Student: What surface of the target does this binder cover?

Tutor: The target is a YdhG-like domain-containing protein from Proteiniclasticum. The binder, a helical miniprotein of 84 residues, lies across several strands and their neighboring loops, where aromatic side chains mix with polar and charged ones. All structures and binding effects here are computed, so they are plausible guesses rather than measurements.

Student: The target sequence is: MKTCKKCGTAYEKEKGHVCEVEKKEVESYILSQREEIQPLLREIRETILSAVPGAYEKISWKMPTFYKTHDIIHFAAFKNHWGLYPGPVAIEHFKERFEGLTYSKGAVQFPYDRPLDKKLIYDMTRWCHETGNHH

The starting binder sequence is: GEEELERAIERFVREEMNALLEKVKRKGATLEQAEDAAEALIPEMASYINSAVSEELKPLAERLYARFAEKYLKEFVRKLKASQ

Backbone model:
Amino acid sequence: MKTCKKCGTAYEKEKGHVCEVEKKEVESYILSQREEIQPLLREIRETILSAVPGAYEKISWKMPTFYKTHDIIHFAAFKNHWGLYPGPVAIEHFKERFEGLTYSKGAVQFPYDRPLDKKLIYDMTRWCHETGNHH
Amino acid sequence: GEEELERAIERFVREEMNALLEKVKRKGATLEQAEDAAEALIPEMASYINSAVSEELKPLAERLYARFAEKYLKEFVRKLKASQ
């Protein structure tokens, strides 16, 4: 039996816990961004959650972070792009699908004027969860 | 232990930021382009450290990283402006 340090709720470690404080932190992150990109950030969040039903969300490393027993994936918004941070093994696995995108060891960047590729986000998120190749 | 983790994280952050500085200077990036690149590197390093550190050390690693990212981002900007 554990007690959530953020909201004080008691829970069984094996079952996990949906922390409303953590969920509100992610909502606050999105609301703190420019108004014109907030709908996009909500779509990204929804796509990630749909790929792993029952995933939890928090702010970790100053980013929206999605997890179950372990971290699965992060995203973050910047001035000229948003980024997906699935970890280096996922980047190497999916890099042939990053046609025209800037990417690095642990990150892939998406310009805001590029159409949202929900399929790619979904596939990367699900792959990170199913294989355990995540943070 | 903890002292070794601290040194490893600082070295990693310092080396990544220095490598970026050399790259942006070599490519003739504008100040805005260089600052945008540095800002994007911050979550990239965070993600990498998060993937490499054991669960029990992640809270410490996150605190250490926040400190070093701030330190070396300030140094990056200072050095970049000095080179104009």

How do they meet?

Tutor: The binder's second helix runs from target K79 and N80, past F78, M63 and Y85, to W61 and D71. Its third helix also reaches target W61. Each variant is compared with the parent sequence, meaning the best design so far.

Student: What does E44D+A46G do?

Tutor: It is predicted to bind worse. The shorter D44 keeps the hydrogen bond to target S104 and the contact with A107, and adds a bond to the G106 backbone. Glycine at binder position 46 gives up most of alanine's contact with target W61. This pair alone cannot tell us which substitution is responsible.

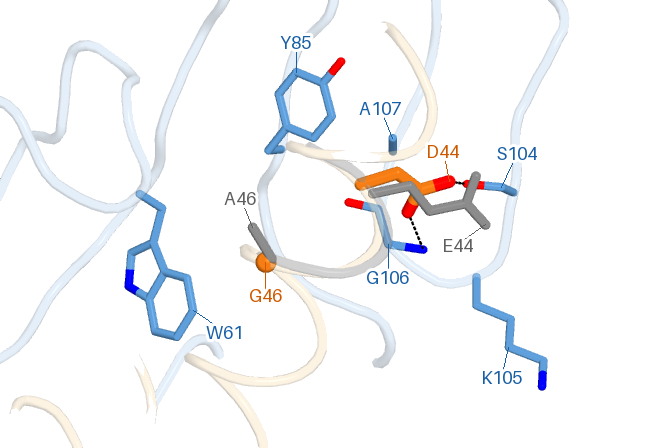
E44D+A46G is shown near target W61, S104, G106 and A107, with old side chains in gray, new ones in orange and target residues in blue. The close-ups each come from a single predicted structure, whose polar contacts are dashed; a bond that most other predictions lack is treated as absent in the text.

Student: And S47N?

Tutor: Computed binding goes down. Binder S47 rests against target Y85 and hydrogen-bonds to H135, whereas asparagine only grazes its neighbors. Binder N50 also loses its bond to target D71, and binder E55 leaves target H70. The larger amide may fit poorly enough to disturb nearby contacts.

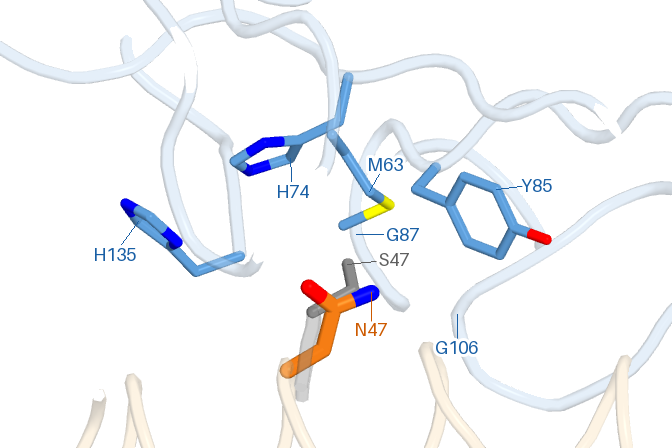
S47N is shown among target M63, H74, Y85 and H135.

Student: What about S47N+E62F?

Tutor: That is predicted to destabilize the complex greatly. No reliable bound arrangement emerges, so the new contacts are unknown. Phenylalanine cannot reproduce the side-chain hydrogen bonding of binder E62, which engages target S60 and the W61 backbone, and this may compound the cost of S47N.

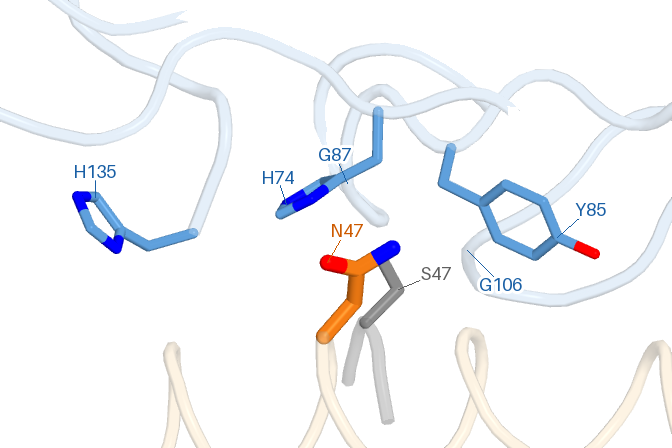
S47N appears beside target H74, Y85 and H135.

Student: How does P43A+A46G fare?

Tutor: It outperforms the start in silico and becomes the parent sequence. Binder P43 touches target M63, F78 and Y85, while A43 keeps only Y85, and G46 hardly reaches target W61. Elsewhere, binder E44 gains a bond to the target G106 backbone and binder K58 forms a salt bridge with target D71, although a contact with target H70 and a bond to S60 disappear. Proline strains a helix, so removing it may let this one settle better, but neither substitution is tested alone.

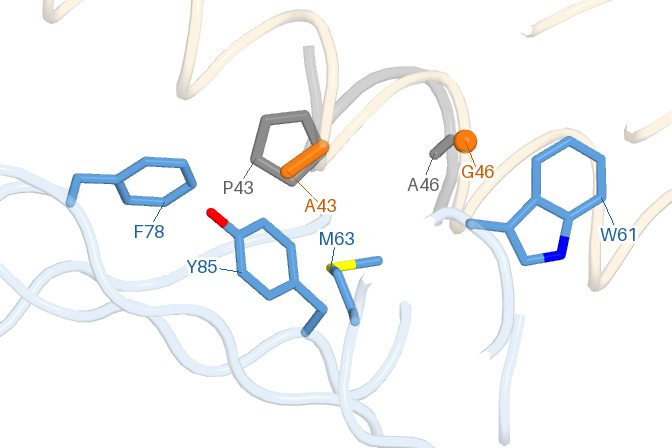
P43A+A46G is shown against target W61, M63, F78 and Y85.

Student: What happens with S47Y+N50T?

Tutor: Computed binding falls sharply, and the binder can no longer be placed with confidence. Tyrosine may be too bulky where S47 lightly brushes target M63, H74 and Y85. Threonine probably cannot match the reach of N50, whose amide bonds to both target W61 and D71.

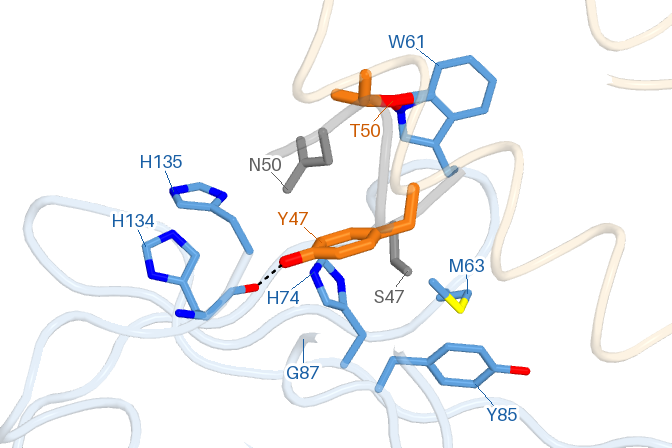
S47Y+N50T is shown with target W61, M63, H74 and Y85.

Student: And G46I?

Tutor: It is predicted to be strongly deleterious. Binder G46 sits just off target W61, and with isoleucine there is no dependable structure to inspect. A large branched side chain probably lacks room where the helix passes the tryptophan.

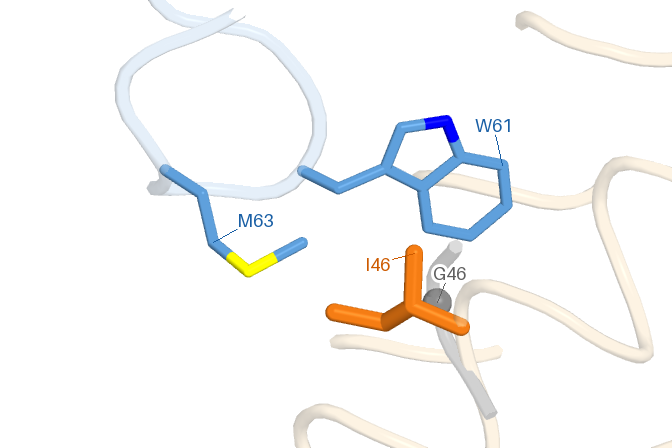
G46I is shown next to target W61 and M63.

Student: What does A43E do?

Tutor: This variant is predicted to bind far worse. Binder A43 lies against target Y85, while the placement of the glutamate variant is uncertain. Burying a charge among the target's aromatic rings and methionine would plausibly be costly.

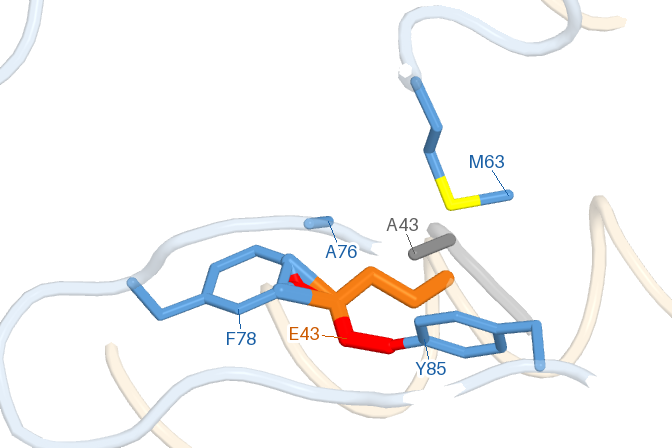
A43E is shown with target M63, A76, F78 and Y85.

Student: How about I49V+N50S?

Tutor: It underperforms in silico. Both smaller residues still touch target W61, and S50 still hydrogen-bonds to it, but the bond to target D71 is gone. So are the binder K58 salt bridge and the bond from binder E44 to target G106. Gains at target K79, H70 and S60 apparently do not compensate, which suggests that holding D71 matters.

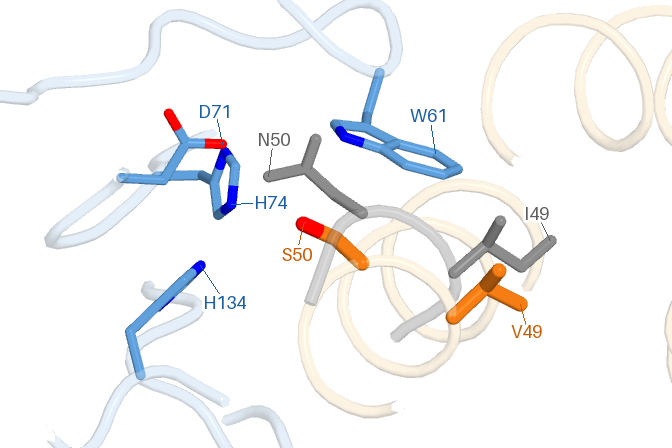
I49V+N50S is shown near target W61, D71 and H74.

Student: What about A66F?

Tutor: It is predicted to stabilize the complex and is carried forward. Binder A66, on the third helix, has no consistent target contact, whereas phenylalanine reaches target W61 and K62. Its ring probably buries more of the tryptophan and the lysine's hydrocarbon stem, outweighing the lost contact between binder E62 and target S60.

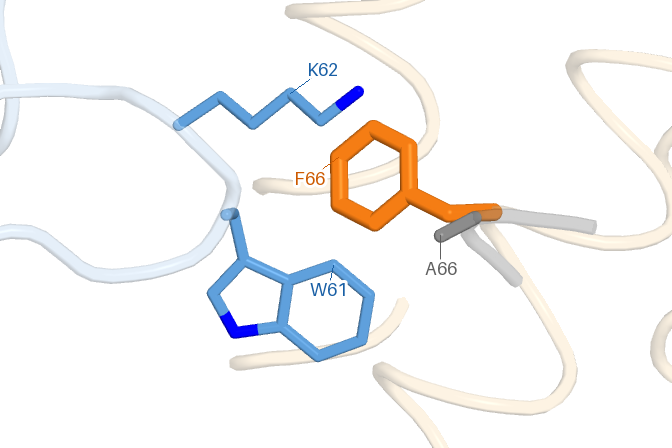
A66F is shown beside target W61 and K62.

Student: And K27E?

Tutor: It is predicted to be neutral, so the parent sequence stays. Position 27 is on the binder's first helix, and neither residue engages the target, which probably explains why reversing the charge matters so little.

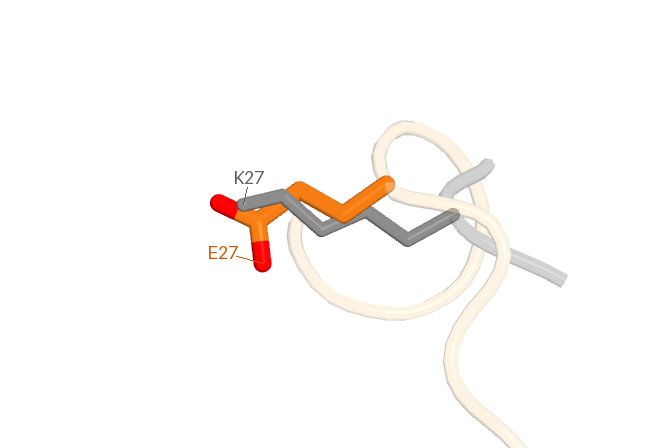
K27E is shown with no target residue close enough to draw.

Student: What comes of N50Y+F66E?

Tutor: Computed binding drops steeply. Y50 touches a broad patch and bonds to the target's K58, but loses asparagine's hydrogen bonds to target W61 and D71. E66 abandons target W61 and only skims K62. Binder E55 also ends up near target D71, bringing negative charges together. Any of these could contribute.

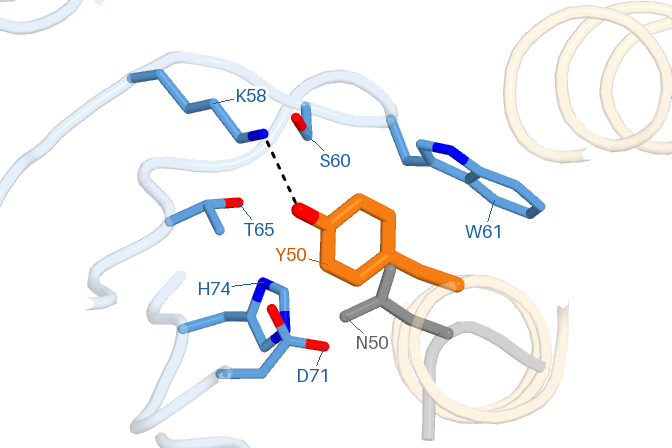
N50Y is shown among target K58, S60, W61, T65, D71 and H74.

Student: How does A43V do?

Tutor: It is predicted to bind worse. In this parent sequence, A43 touches target F78 and Y85, and valine adds M63. Binder E55 gains a bond to target H70, but binder E44 loses its bond to the target G106 backbone. Valine's branching suits helices less well and may nudge this one out of position.

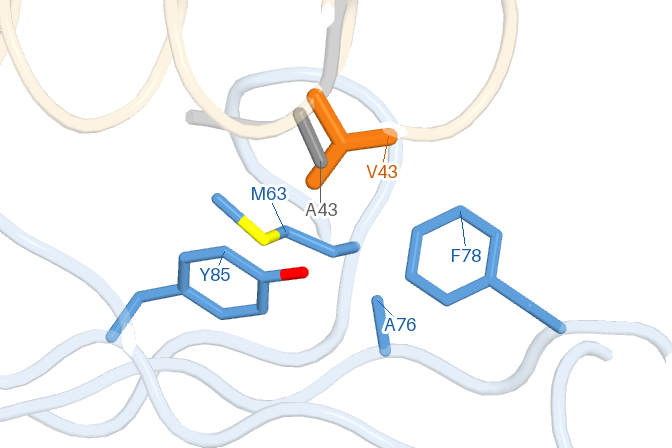
A43V appears with target M63, A76, F78 and Y85.

Student: What about L64F+Y65L?

Tutor: The pair is predicted to be beneficial and joins the parent sequence. Binder position 64 stays clear of the target, and L65 touches target W61 as tyrosine does. The gains lie on the second helix, where binder D36 bonds to the target K79 backbone, and binder A40 and A43 meet target F78 and M63, respectively. The helices may repack, though the credit cannot be divided between the substitutions.

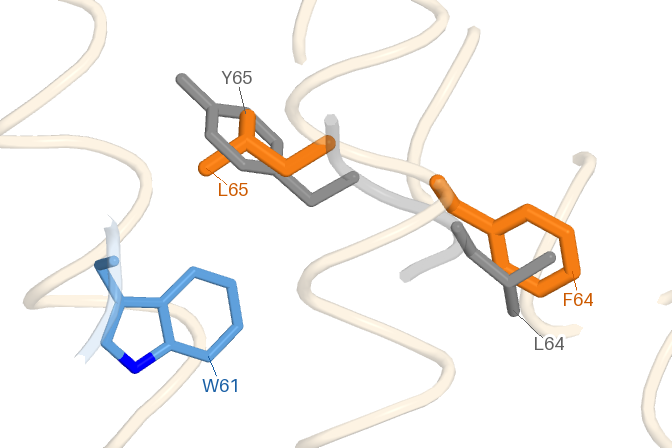
L64F+Y65L is shown with target W61.

Student: And E39S+N50Y?

Tutor: It underperforms by a wide margin in silico. S39 keeps the contact with target F78. Y50 lies against target W61, D71 and H134, but trades asparagine's hydrogen bonds for a bond to the D71 backbone. The binder K58 salt bridge goes, as does binder E44's contact with target Y85. Suspicion again falls on tyrosine, though N50Y is not isolated.

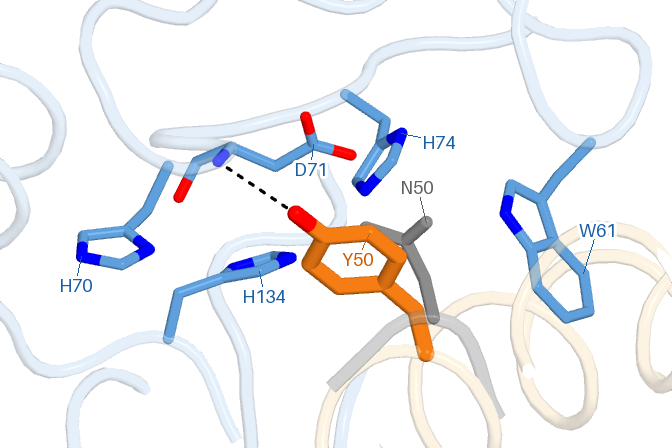
N50Y is shown near target W61, H70, D71, H74 and H134.

Student: What does I49N+F66I do?

Tutor: It is predicted to destabilize the complex severely. Both positions let go of target W61, with N49 meeting target H135 instead and I66 scarcely reaching target K62. Binder N50 loses its hydrogen bonds and binder K58 its salt bridge. Despite a new bond from the binder G46 backbone to W61, stripping the tryptophan's hydrophobic cover seems to unsettle this region.

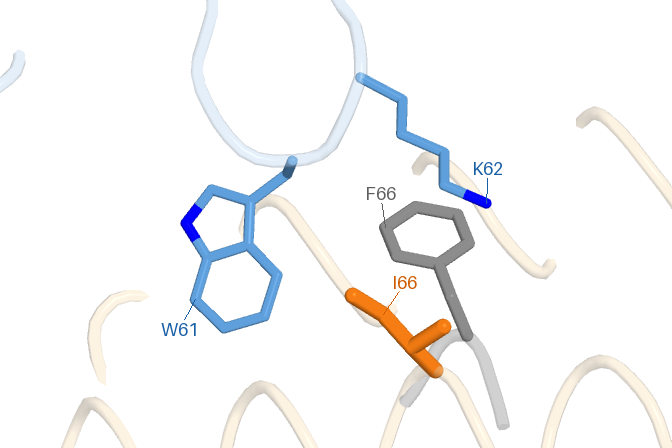
F66I is shown beside target W61 and K62.

Student: How about E39W+E44Q?

Tutor: Computed binding goes down. W39 contacts target F78, as glutamate does. Q44 keeps the bond to target S104 but loses the G106 backbone bond and the packing against Y85, G106 and A107. Binder A43 also leaves target M63. A carboxylate may suit that loop better, although the bulky tryptophan could share the blame.

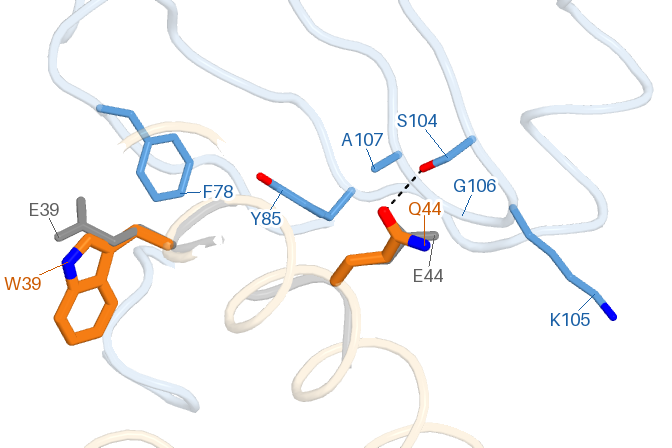
E39W+E44Q is shown with target F78, Y85, S104, G106 and A107.

Student: And K58M?

Tutor: It is predicted to be deleterious. Binder K58 pairs with target D71, while methionine leans on target W61 instead. The added hydrophobic contact apparently does not repay the lost salt bridge.

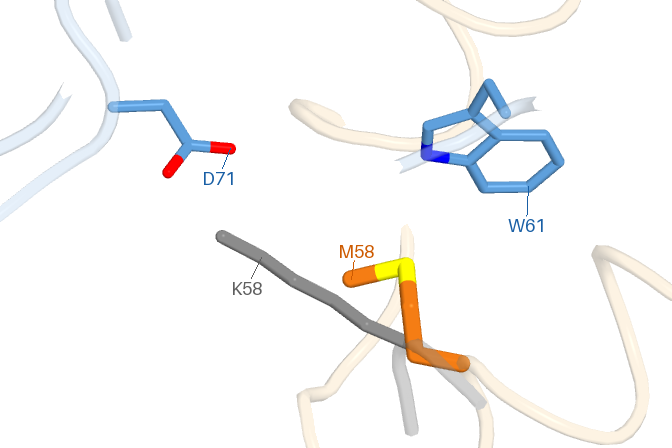
K58M is shown near target W61 and D71.

Student: What happens with D36Q?

Tutor: Computed binding is about unchanged, and the substitution is not kept. Binder D36 bonds to target H81 and the backbone of K79 and N80, whereas Q36 bonds only to N80. Some packing against target K79, F78 and M63 also goes. The contacts do not explain why these losses cost so little.

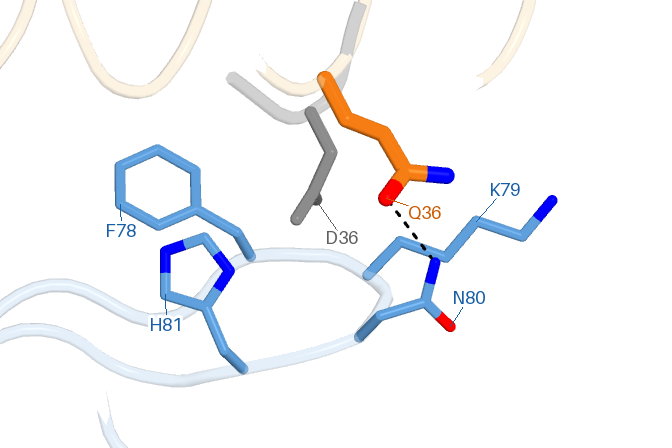
D36Q is shown alongside target F78, K79, N80 and H81.

Student: Which design is best overall?

Tutor: The one carrying P43A+A46G+L64F+Y65L+A66F. It is predicted to bind far better than the start, with a confidently modelled interface. Its sequence is: GEEELERAIERFVREEMNALLEKVKRKGATLEQAEDAAEALIAEMGSYINSAVSEELKPLAERFLFRFAEKYLKEFVRKLKASQ

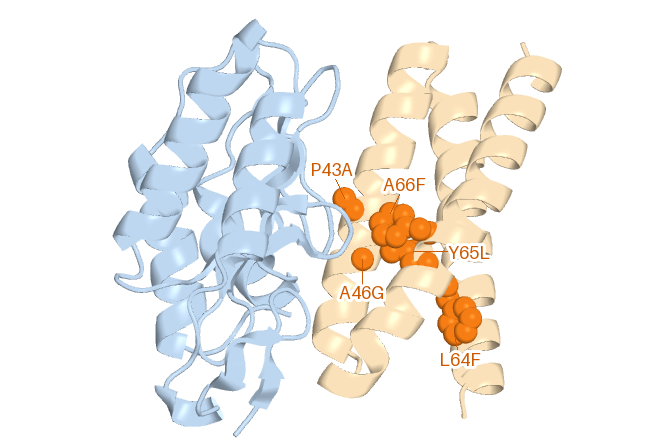
The whole final complex is shown with the target in pale blue, the binder in pale orange and side chains that differ from the start as orange spheres.

Student: So what does this target want from a binder?

Tutor: The predictions favor hydrophobic cover for target W61, supplied by binder I49, L65 and F66, with the clearest evidence for phenylalanine. Beside it, they favor polar partners for target D71: a lysine at binder position 58, and an asparagine at 50 that also bonds to W61.

Along the second helix they favor small residues, namely binder A43, G46 and S47, with E44 reaching the target loop from S104 to A107. Binder E32, D36, E39 and A40 cover target F78 through H81, and position 36 tolerates glutamine.

They disfavor charge or branching at binder position 43, more bulk at 46 or 47, and variants that uncover target W61 or exchange the polar contacts at D71 for extra packing.